Engineer: The target is a bacterial methylated-DNA--[protein]-cysteine S-methyltransferase: MPEPYHLFDTAIGACGVAWSADGLTRLQLPEADRAATERRLRARQHGAAPADPSPQMKQAIGDIQSYLSGERIDFSAVALDLQRASPFDRKVYEAARHIPWGETTSYGELARRAGCPGEAREVGQALSRNPVAIIIPCHRILAKGGKLGGFSAYGGTLTKEQLLALEGVDLQGDAPLLPGLLPVRERRR

The starting design is an 89-residue minibinder: SIEKTVGFLERQLRFLNLLSNVQKYKYRETIKKMKANAAAAGGSGAEMQRLKDKKAEYKAITKLVATAQKIVIPILAIAQAEWAKVKAQ

Predicted complex (target, then binder):
Amino acid sequence: MPEPYHLFDTAIGACGVAWSADGLTRLQLPEADRAATERRLRARQHGAAPADPSPQMKQAIGDIQSYLSGERIDFSAVALDLQRASPFDRKVYEAARHIPWGETTSYGELARRAGCPGEAREVGQALSRNPVAIIIPCHRILAKGGKLGGFSAYGGTLTKEQLLALEGVDLQGDAPLLPGLLPVRERRR
Amino acid sequence: SIEKTVGFLERQLRFLNLLSNVQKYKYRETIKKMKANAAAAGGSGAEMQRLKDKKAEYKAITKLVATAQKIVIPILAIAQAEWAKVKAQ
């Protein structure tokens, strides 16, 4: 049965979403260009078909576009269909969804919150399989000492560091040039 | 150290590129909204002036980002060349 998908423009390039009757199944962050993004999205689907988004999916798309423009968006109400994920991966993703915009935690702390203390490496592997980036905020999980790690999102440090910058998180203590023009805010609590 | 300097400059360039892309996208979306509002209001002279002011604001931001990029890019290239020499030893 073909899985519907739709491509859309954002401030960081073309993204794509796929969904089922139960919710989003995938969010694909930009590749080199729109065609590359579509190819990667389709490679993760068996039986993919382009489709117009429903009103609910249009709302999710609009929220993703706003988030990638630097707005604070709460994705907790977006329905996800994670039936293809293992029970372990679902526990990790559900725990990660509770990390607020502009906050970070460690793989070890996420493992504790997911009910699997001591399994930080397995948590990192689960996050590398994250099908719905941004909404399952794998970019908010950092290695020891506040390091980026290599477990999430396309492009390695480019995507993760830039997503954190949109949320006002500065990992290196380097003030960006022209900070008043990025969405930079001091974290509370 | 030269490695830390390269890292810093690379991060600054990535932030400037992100800023450029975000500002371009926000400008396009803001202009779409302003044009829709102006059409609803009958295309008043005040709405046209607001569009002109927004365009000028965006051009100023674009010039500022481009100026910063023109400063960072050659400095990064020099730092990268120095780092390459160090790594070859």
């Amino acid at each position: 049965m073909p899985e519907p998908y739709h491509l859309f423009d954002t401030a960081i390039g073309a993204c794509g979403v796929a969904w089922s009757a139960d919710g989003l199944t995938r969010l694909q962050l930009p590749e080199a260009d729109r065609a590359a993004t579509e190819r990667r999205l389709r490679a993760r689907q068996h039986g993919a078909a382009p489709a117009d988004p429903s009103p609910q999916m249009k709302q999710a798309i609009g929220d993703i576009q706003s988030y990638l423009s630097g707005e604070r968006i709460d994705f907790s109400a977006v329905a996800l269909d994670l039936q293809r994920a293992s029970p372990f991966d679902r526990k990790v993703y559900e725990a990660a969804r509770h990390i607020p915009w502009g906050e970070t935690t460690s793989y070890g702390e996420l493992a504790r919150r997911a009910g699997c203390p001591g399994e930080a490496r397995e948590v990192g592997q689960a996050l590398s399989r994250n099908p719905v980036a941004i909404i399952i905020p794998c970019h908010r999980i950092l290695a020891k000492g506040g390091k980026l790690g290599g477990f999430s999102a396309y492009g390695g440090t480019l995507t993760k560091e830039q997503l954190l910058a949109l949320e006002g998180v500065d990992l290196q203590g380097d003030a960006p040039l022209l900070p008043g023009l990025l969405p930079v805010r001091e974290r509370r609590r | 150290s030269i490695e830390k300097t390269v890292g810093f400059l690379e991060r600054q360039l990535r932030f400037l590129n992100l800023l450029s892309n975000v500002q371009k996208y926000k400008y396009r979306e803001t202009i779409k909204k302003m044009k829709a509002n102006a059409a609803a209001a009958g295309g008043s002279g005040a709405e046209m002036q607001r569009l002109k002011d927004k365009k000028a604001e965006y051009k100023a931001i674009t010039k500022l980002v481009a100026t910063a990029q023109k400063i960072v890019i050659p400095i990064l290239a020099i730092a990268q060349a120095e780092w390459a020499k160090v790594k070859a030893q």

Where do they meet?

Analyst: The binder's first helix lies across target helix residues Ser69, Glu161, Gln162, Ala165 and Leu166, between two target loops, one carrying Thr10 and Ala11, the other running from Gln172 to Leu182. Its second helix touches target Leu178 and Leu181. All structures and binding changes here are computed, not measured.

Engineer: Binder Val22 rests against target Ser69. Does Val22→Pro gain or lose affinity?

Analyst: It is predicted to lose heavily, with no reliable bound arrangement. Proline lacks a backbone NH and probably disrupts the main binding helix.

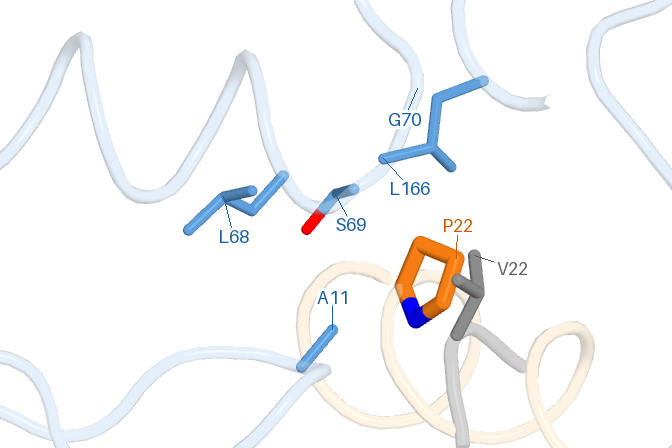
Val22→Pro overlaid on the starting pose near target Leu68, Ser69 and Leu166, with the old side chain gray, the new orange and target residues blue. Here and below, any dashes link polar atoms that lie close in one sampled model; the description keeps to bonds found in a majority of the models.

Engineer: Take Arg11→Glu + Leu16→Arg + Gln23→Tyr. Arg11 forms a salt bridge with target Asp174, Leu16 touches target Leu178, and Gln23 hydrogen-bonds to the target's Leu181 backbone. Does binding improve?

Analyst: No, predicted binding falls sharply, and the placement is uncertain. An acid facing an acid, or a charge against leucine, could be responsible, but the edits can't be separated.

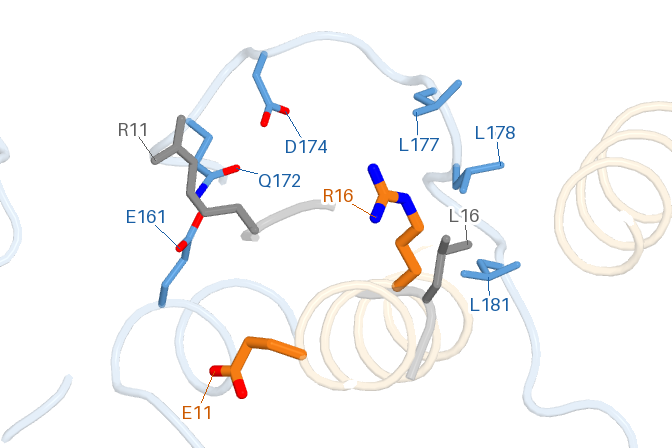
Leu16→Arg and Arg11→Glu near target Glu161, Asp174 and Leu178.

Engineer: In Leu16→Ile + Leu18→Tyr + Val22→Thr, the old residues touch target Leu178, the Gln162/Leu166/Leu182 patch and Ser69, respectively. Is binding kept, gained or lost?

Analyst: Likely lost, by a wide margin; no convincing complex emerges. Tyrosine may crowd its patch, and threonine makes a nonpolar contact more polar.

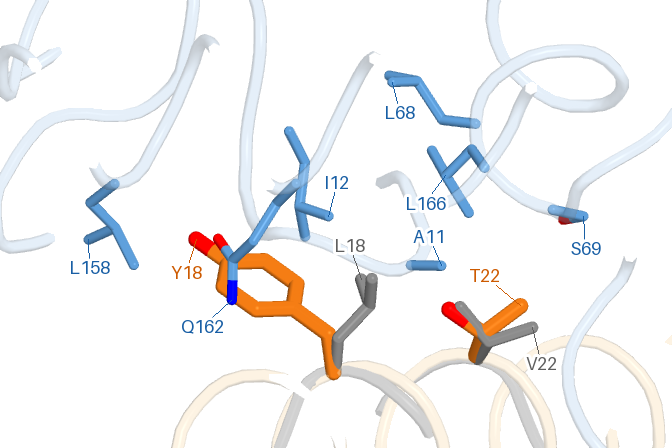
Leu18→Tyr and Val22→Thr overlaid on the starting pose near target Ser69, Gln162 and Leu166.

Engineer: Binder Asn21 only grazes target Ala11. How does Asn21→Thr affect recognition?

Analyst: Modelled recognition suffers badly, with no dependable fit. So faint a contact doesn't explain that, though threonine's branching near the backbone may be awkward here.

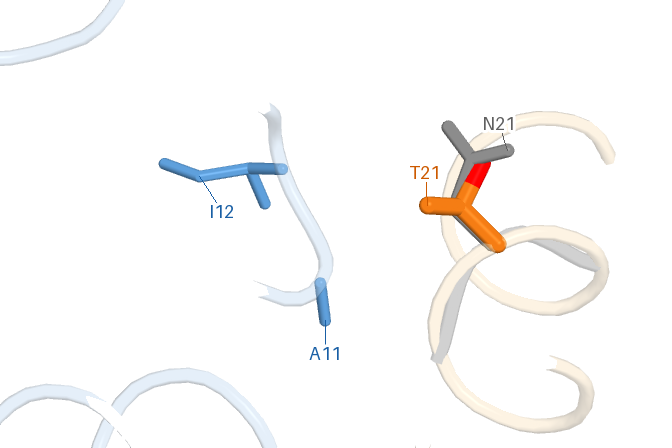
Asn21→Thr overlaid on the starting pose beside target Ala11 and Ile12.

Engineer: Leu18 lies on that same patch, and Tyr25 on target Thr10 and Ala11. What happens to affinity with Leu18→Met + Tyr25→Phe?

Analyst: Predicted affinity drops steeply, and the binder finds no clear position. The missing hydroxyl may matter, but this mutant can't isolate it.

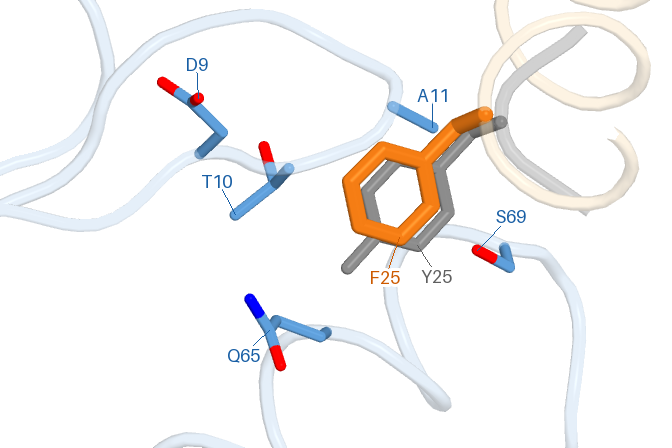
Tyr25→Phe near target Thr10, Ala11 and Gln65.

Engineer: Does Tyr25→Trp alone, at that Thr10 and Ala11 contact, improve binding?

Analyst: Yes, predicted binding improves, and this mutant becomes the incumbent, the design to beat. Tryptophan keeps both contacts and adds target Asp9 and Gln65. Its larger ring system probably covers more surface while still offering a polar group.

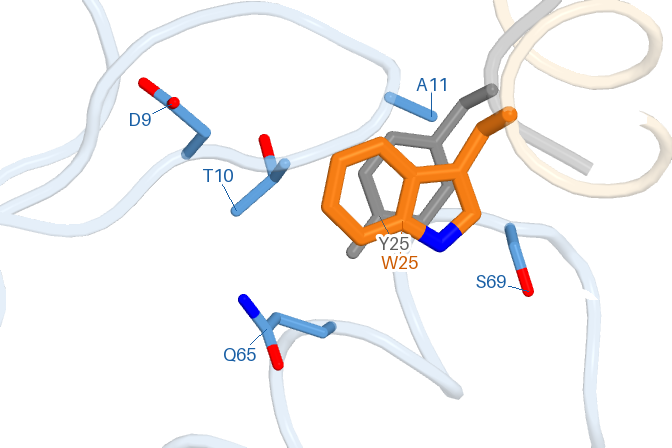
Tyr25→Trp near target Asp9, Thr10, Ala11 and Gln65.

Engineer: With binder Trp25 spanning those residues, should Trp25→Met keep, gain or lose binding?

Analyst: It is expected to lose a great deal, leaving the docking unresolved. A slim, flexible chain apparently can't replace a broad aromatic face. Trp25 stays.

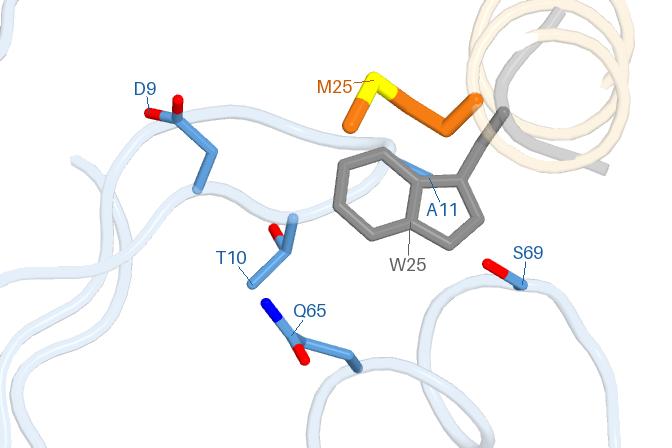
Trp25→Met near target Asp9, Thr10, Ala11 and Gln65.

Engineer: Consider Arg11→Asn + Gln12→Leu + Ala68→Phe. Arg11 pairs with target Asp174, Gln12 hydrogen-bonds to the target backbone at Ala175 and Leu177, and Ala68 brushes target Leu178. How does recognition fare?

Analyst: Far worse in the prediction, with no trustworthy complex. Asparagine can't form the salt bridge, nor leucine the side-chain hydrogen bonds, so the target loop plausibly loses its anchors. Phenylalanine's bulk may contribute.

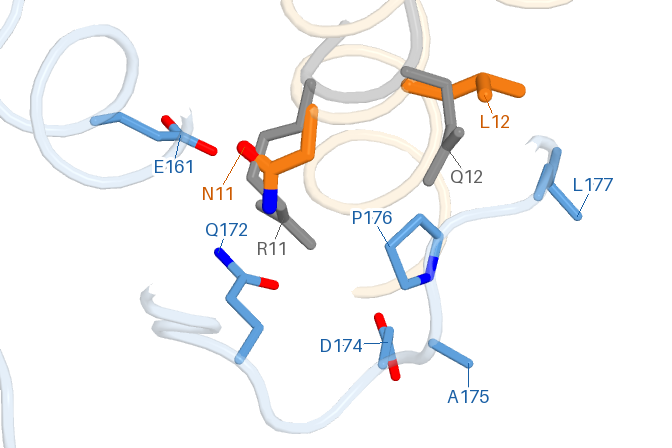
Arg11→Asn and Gln12→Leu near target Asp174, Ala175 and Leu177.

Engineer: Does Asn21→Ala + Val22→Ile + Gln23→Tyr gain or lose affinity? The old residues skim target Ala11, touch Ser69 and bond to the Leu181 backbone, respectively.

Analyst: It gains predicted affinity, and all three edits enter the incumbent. Ala21 still hardly meets the target, Ile22 adds target Leu182, and Tyr23 keeps the hydrogen bond while leaning on Leu181. Binder Gln12 loses target Pro176. Extra nonpolar contact and helix-friendly alanine may both help, though no edit can claim the credit alone.

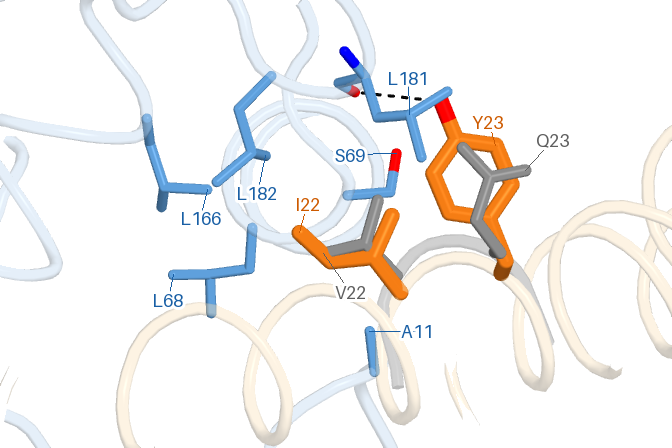
Val22→Ile and Gln23→Tyr near target Ser69, Leu181 and Leu182.

Engineer: Binder Phe15 now sits on target Ala165, and Leu18 on target Gln162 and Leu166. Is binding better with Phe15→Val + Leu18→Gly?

Analyst: No, computed binding declines. Neither new residue holds a lasting contact, although binder Lys26 settles against target Ser69. The smaller residues probably leave a gap, and glycine tends to loosen helices.

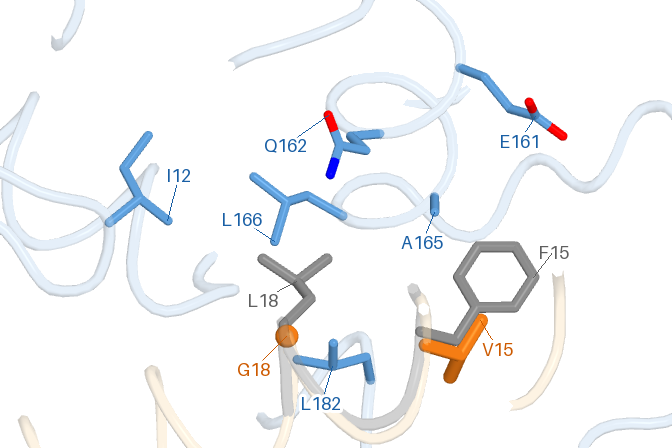
Leu18→Gly and Phe15→Val near target Gln162, Ala165 and Leu166.

Engineer: Next is Phe8→Asn + Tyr23→Val + Lys26→Leu. Phe8 touches target Asp174, Tyr23 holds target Leu181, and Lys26 just reaches target Ser69. Is binding retained?

Analyst: A large loss is likely, with no settled binding mode. Two aromatic contacts and a positive charge go at once, and valine's side chain can't hydrogen-bond; any of these might matter.

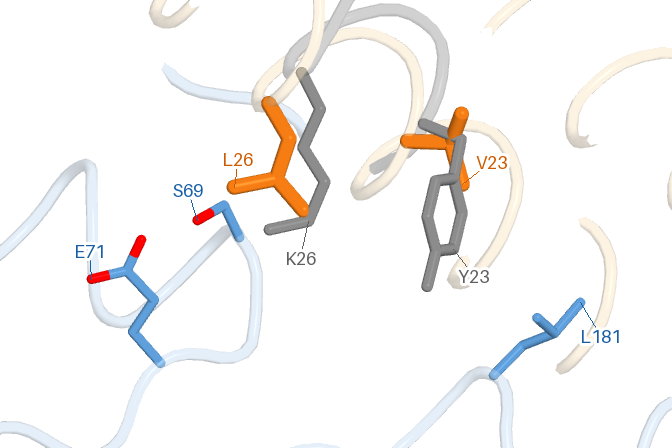
Tyr23→Val and Lys26→Leu overlaid on the incumbent's pose near target Ser69, Glu71 and Leu181.

Engineer: What does Phe8→Arg + Ile22→Tyr do to recognition? Phe8 meets target Asp174, and Ile22 meets target Ser69 and Leu182.

Analyst: Predicted recognition deteriorates greatly, and the complex is poorly defined. Arginine might seem suited to aspartate, but tyrosine may be too large for position 22.

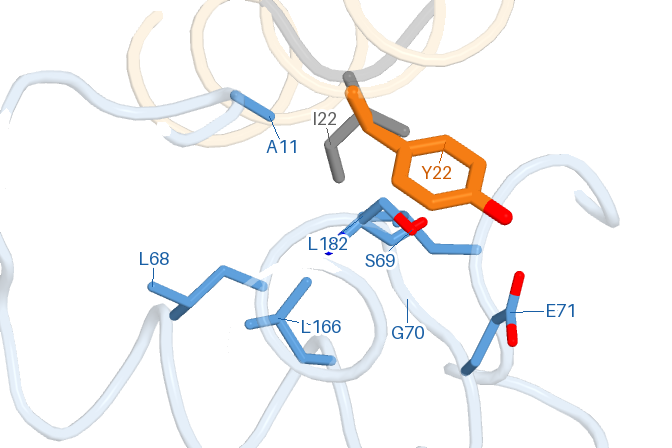
Ile22→Tyr overlaid on the incumbent's pose near target Ser69, Leu166 and Leu182.

Engineer: Which way does affinity go with Gln12→Ile + Ile22→Phe? Gln12 bonds to the target's Ala175 and Leu177 backbone, and Ile22 sits as before.

Analyst: Far down, by prediction, again without a credible placement. The pattern suggests that position 12 needs a polar tip or that 22 can't house a ring, but neither is tested alone.

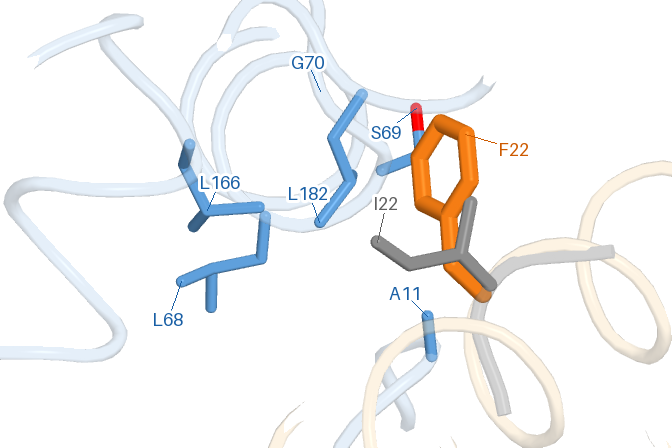
Ile22→Phe overlaid on the incumbent's pose near target Ser69, Leu166 and Leu182.

Engineer: Does Lys26→Arg + Leu64→Phe + Ala68→Pro improve binding? Lys26 grazes target Ser69, while Leu64 presses on target Leu178 and Ala68 brushes it.

Analyst: No, predicted binding is on a par, and the incumbent stays. Arg26 hydrogen-bonds to the Ser69 backbone, Phe64 adds target Leu181, and Pro68 closes on Leu178. But binder Leu19 loses Leu178 and Tyr23 lets go of Leu181, so gains and losses may cancel.

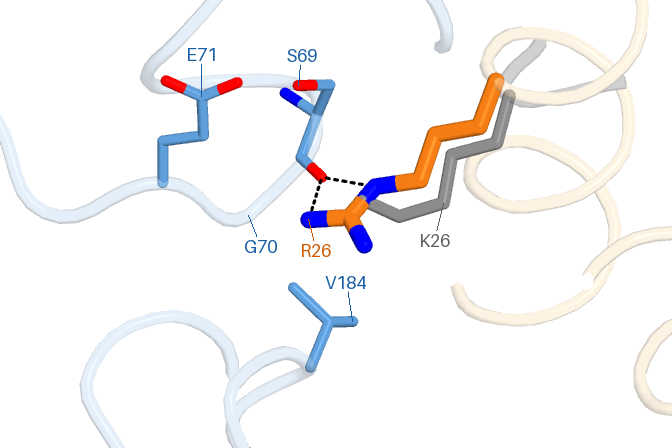
Lys26→Arg near target Ser69, Glu71 and Val184.

Engineer: Leu18 covers target Gln162 and Leu166, and Leu64 meets target Leu178. Will Leu18→Met + Leu64→Ala keep, gain or lose binding?

Analyst: It is likely to keep about the same binding, so neither edit is adopted. Met18 preserves both contacts. Ala64 scarcely reaches Leu178, which loses binder Leu19 but gains binder Ala68. Methionine's fit here casts suspicion on the earlier Tyr25→Phe, although the background differs.

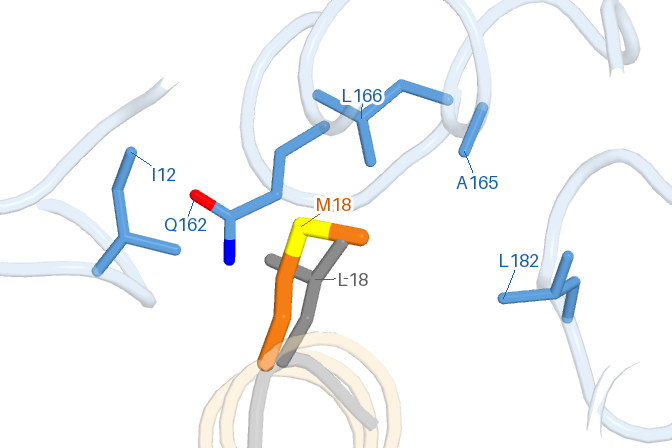
Leu18→Met near target Gln162, Ala165 and Leu166.

Engineer: Phe8 lies against target Asp174, and Phe15 against target Ala165. How does Phe8→Tyr + Phe15→Arg change recognition?

Analyst: Modelled recognition improves, and both edits join the incumbent. Tyr8 keeps Asp174, adds target Leu177 and hydrogen-bonds to the target's Ala175 backbone. Arg15 lies along target Pro176 and Leu182. Binder Gln12, Ile22 and Lys26 pick up target Pro176, Leu166 and Ser69, respectively, while Gln12 gives up its Ala175 bond, Leu19 its Leu178 contact and Tyr23 its packing on Leu181. The new hydroxyl and arginine's long stem plausibly grip the loop better together.

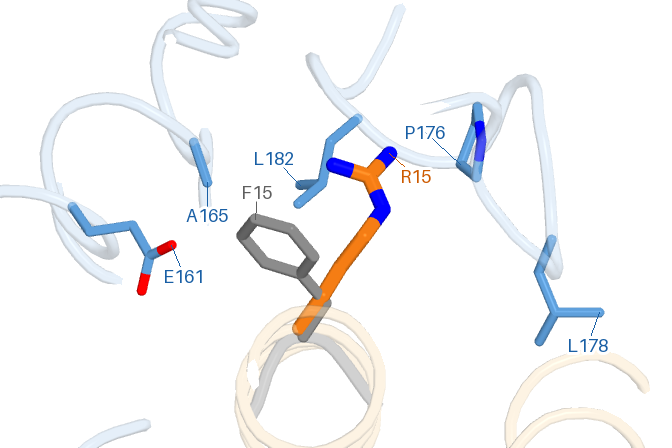
Phe15→Arg near target Ala165, Pro176 and Leu182.

Engineer: Arg14 forms a salt bridge with target Glu161, and Leu18 covers target Gln162 and Leu166. Does Arg14→Lys + Leu18→Ser gain or lose affinity?

Analyst: It loses predicted affinity. Lys14 makes no stable contact, and Ser18 barely reaches Gln162. Binder Ile22 loses Leu166 and Lys26 loses a hydrogen bond to target Ser69, though Trp25 regains target Gln65. Charge alone may not suffice at 14, and serine is probably too small and polar for 18.

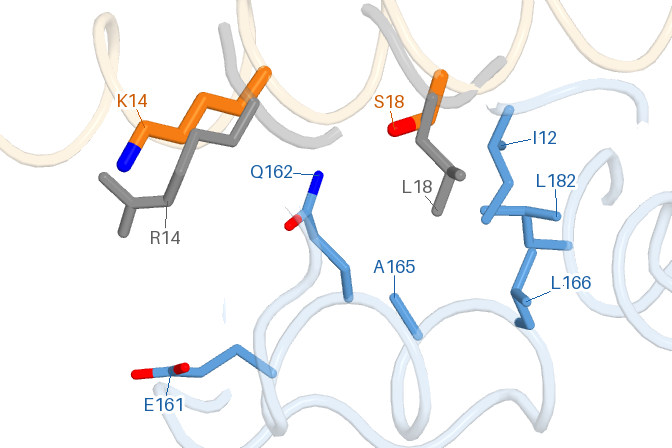
Leu18→Ser and Arg14→Lys near target Glu161, Gln162 and Leu166.

Engineer: Which design comes out best overall?

Analyst: The one carrying Phe8→Tyr + Phe15→Arg + Asn21→Ala + Val22→Ile + Gln23→Tyr + Tyr25→Trp. It is predicted to bind far better than the start, with a confidently modelled interface: SIEKTVGYLERQLRRLNLLSAIYKWKYRETIKKMKANAAAAGGSGAEMQRLKDKKAEYKAITKLVATAQKIVIPILAIAQAEWAKVKAQ

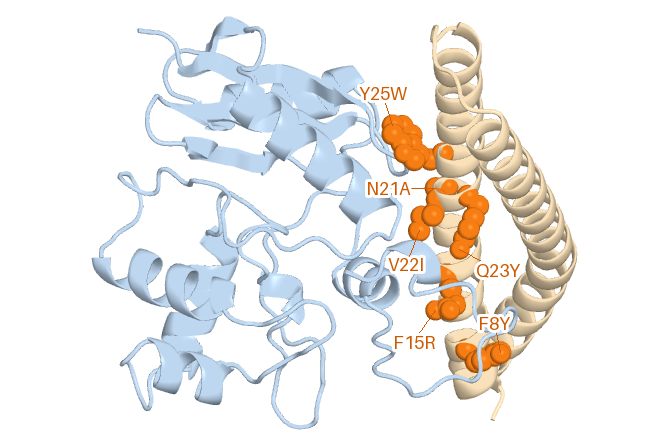
The final complex, with the target pale blue, the binder pale orange and side chains changed from the start as orange spheres.

Engineer: What does this target want from a binder?

Analyst: The predictions favor an unbroken first helix with hydrogen-bonding side chains at one end: binder Tyr8 and Gln12 for the target's loop backbone, Arg11 for target Asp174, and Arg14 for target Glu161. Binder Arg15 supplies a long side chain beside target Pro176.

Along the middle, they favor medium nonpolar residues at binder positions 16, 18, 19 and 22, facing target Leu166, Leu178, Leu181 and Leu182. Farther on, binder Tyr23 bonds to the Leu181 backbone, Trp25 covers target Asp9 through Ala11, and Lys26 pairs with target Glu71. The second helix adds nonpolar support around Leu178 and Leu181 and seems more tolerant.

The clearest things to avoid are threonine at binder position 21, proline at 22 and methionine at 25, each unfavorable alone. Rings at 22, tiny residues at 18, and removing Arg11, Gln12 or Arg14 also look unfavorable, but that evidence comes only from combined edits.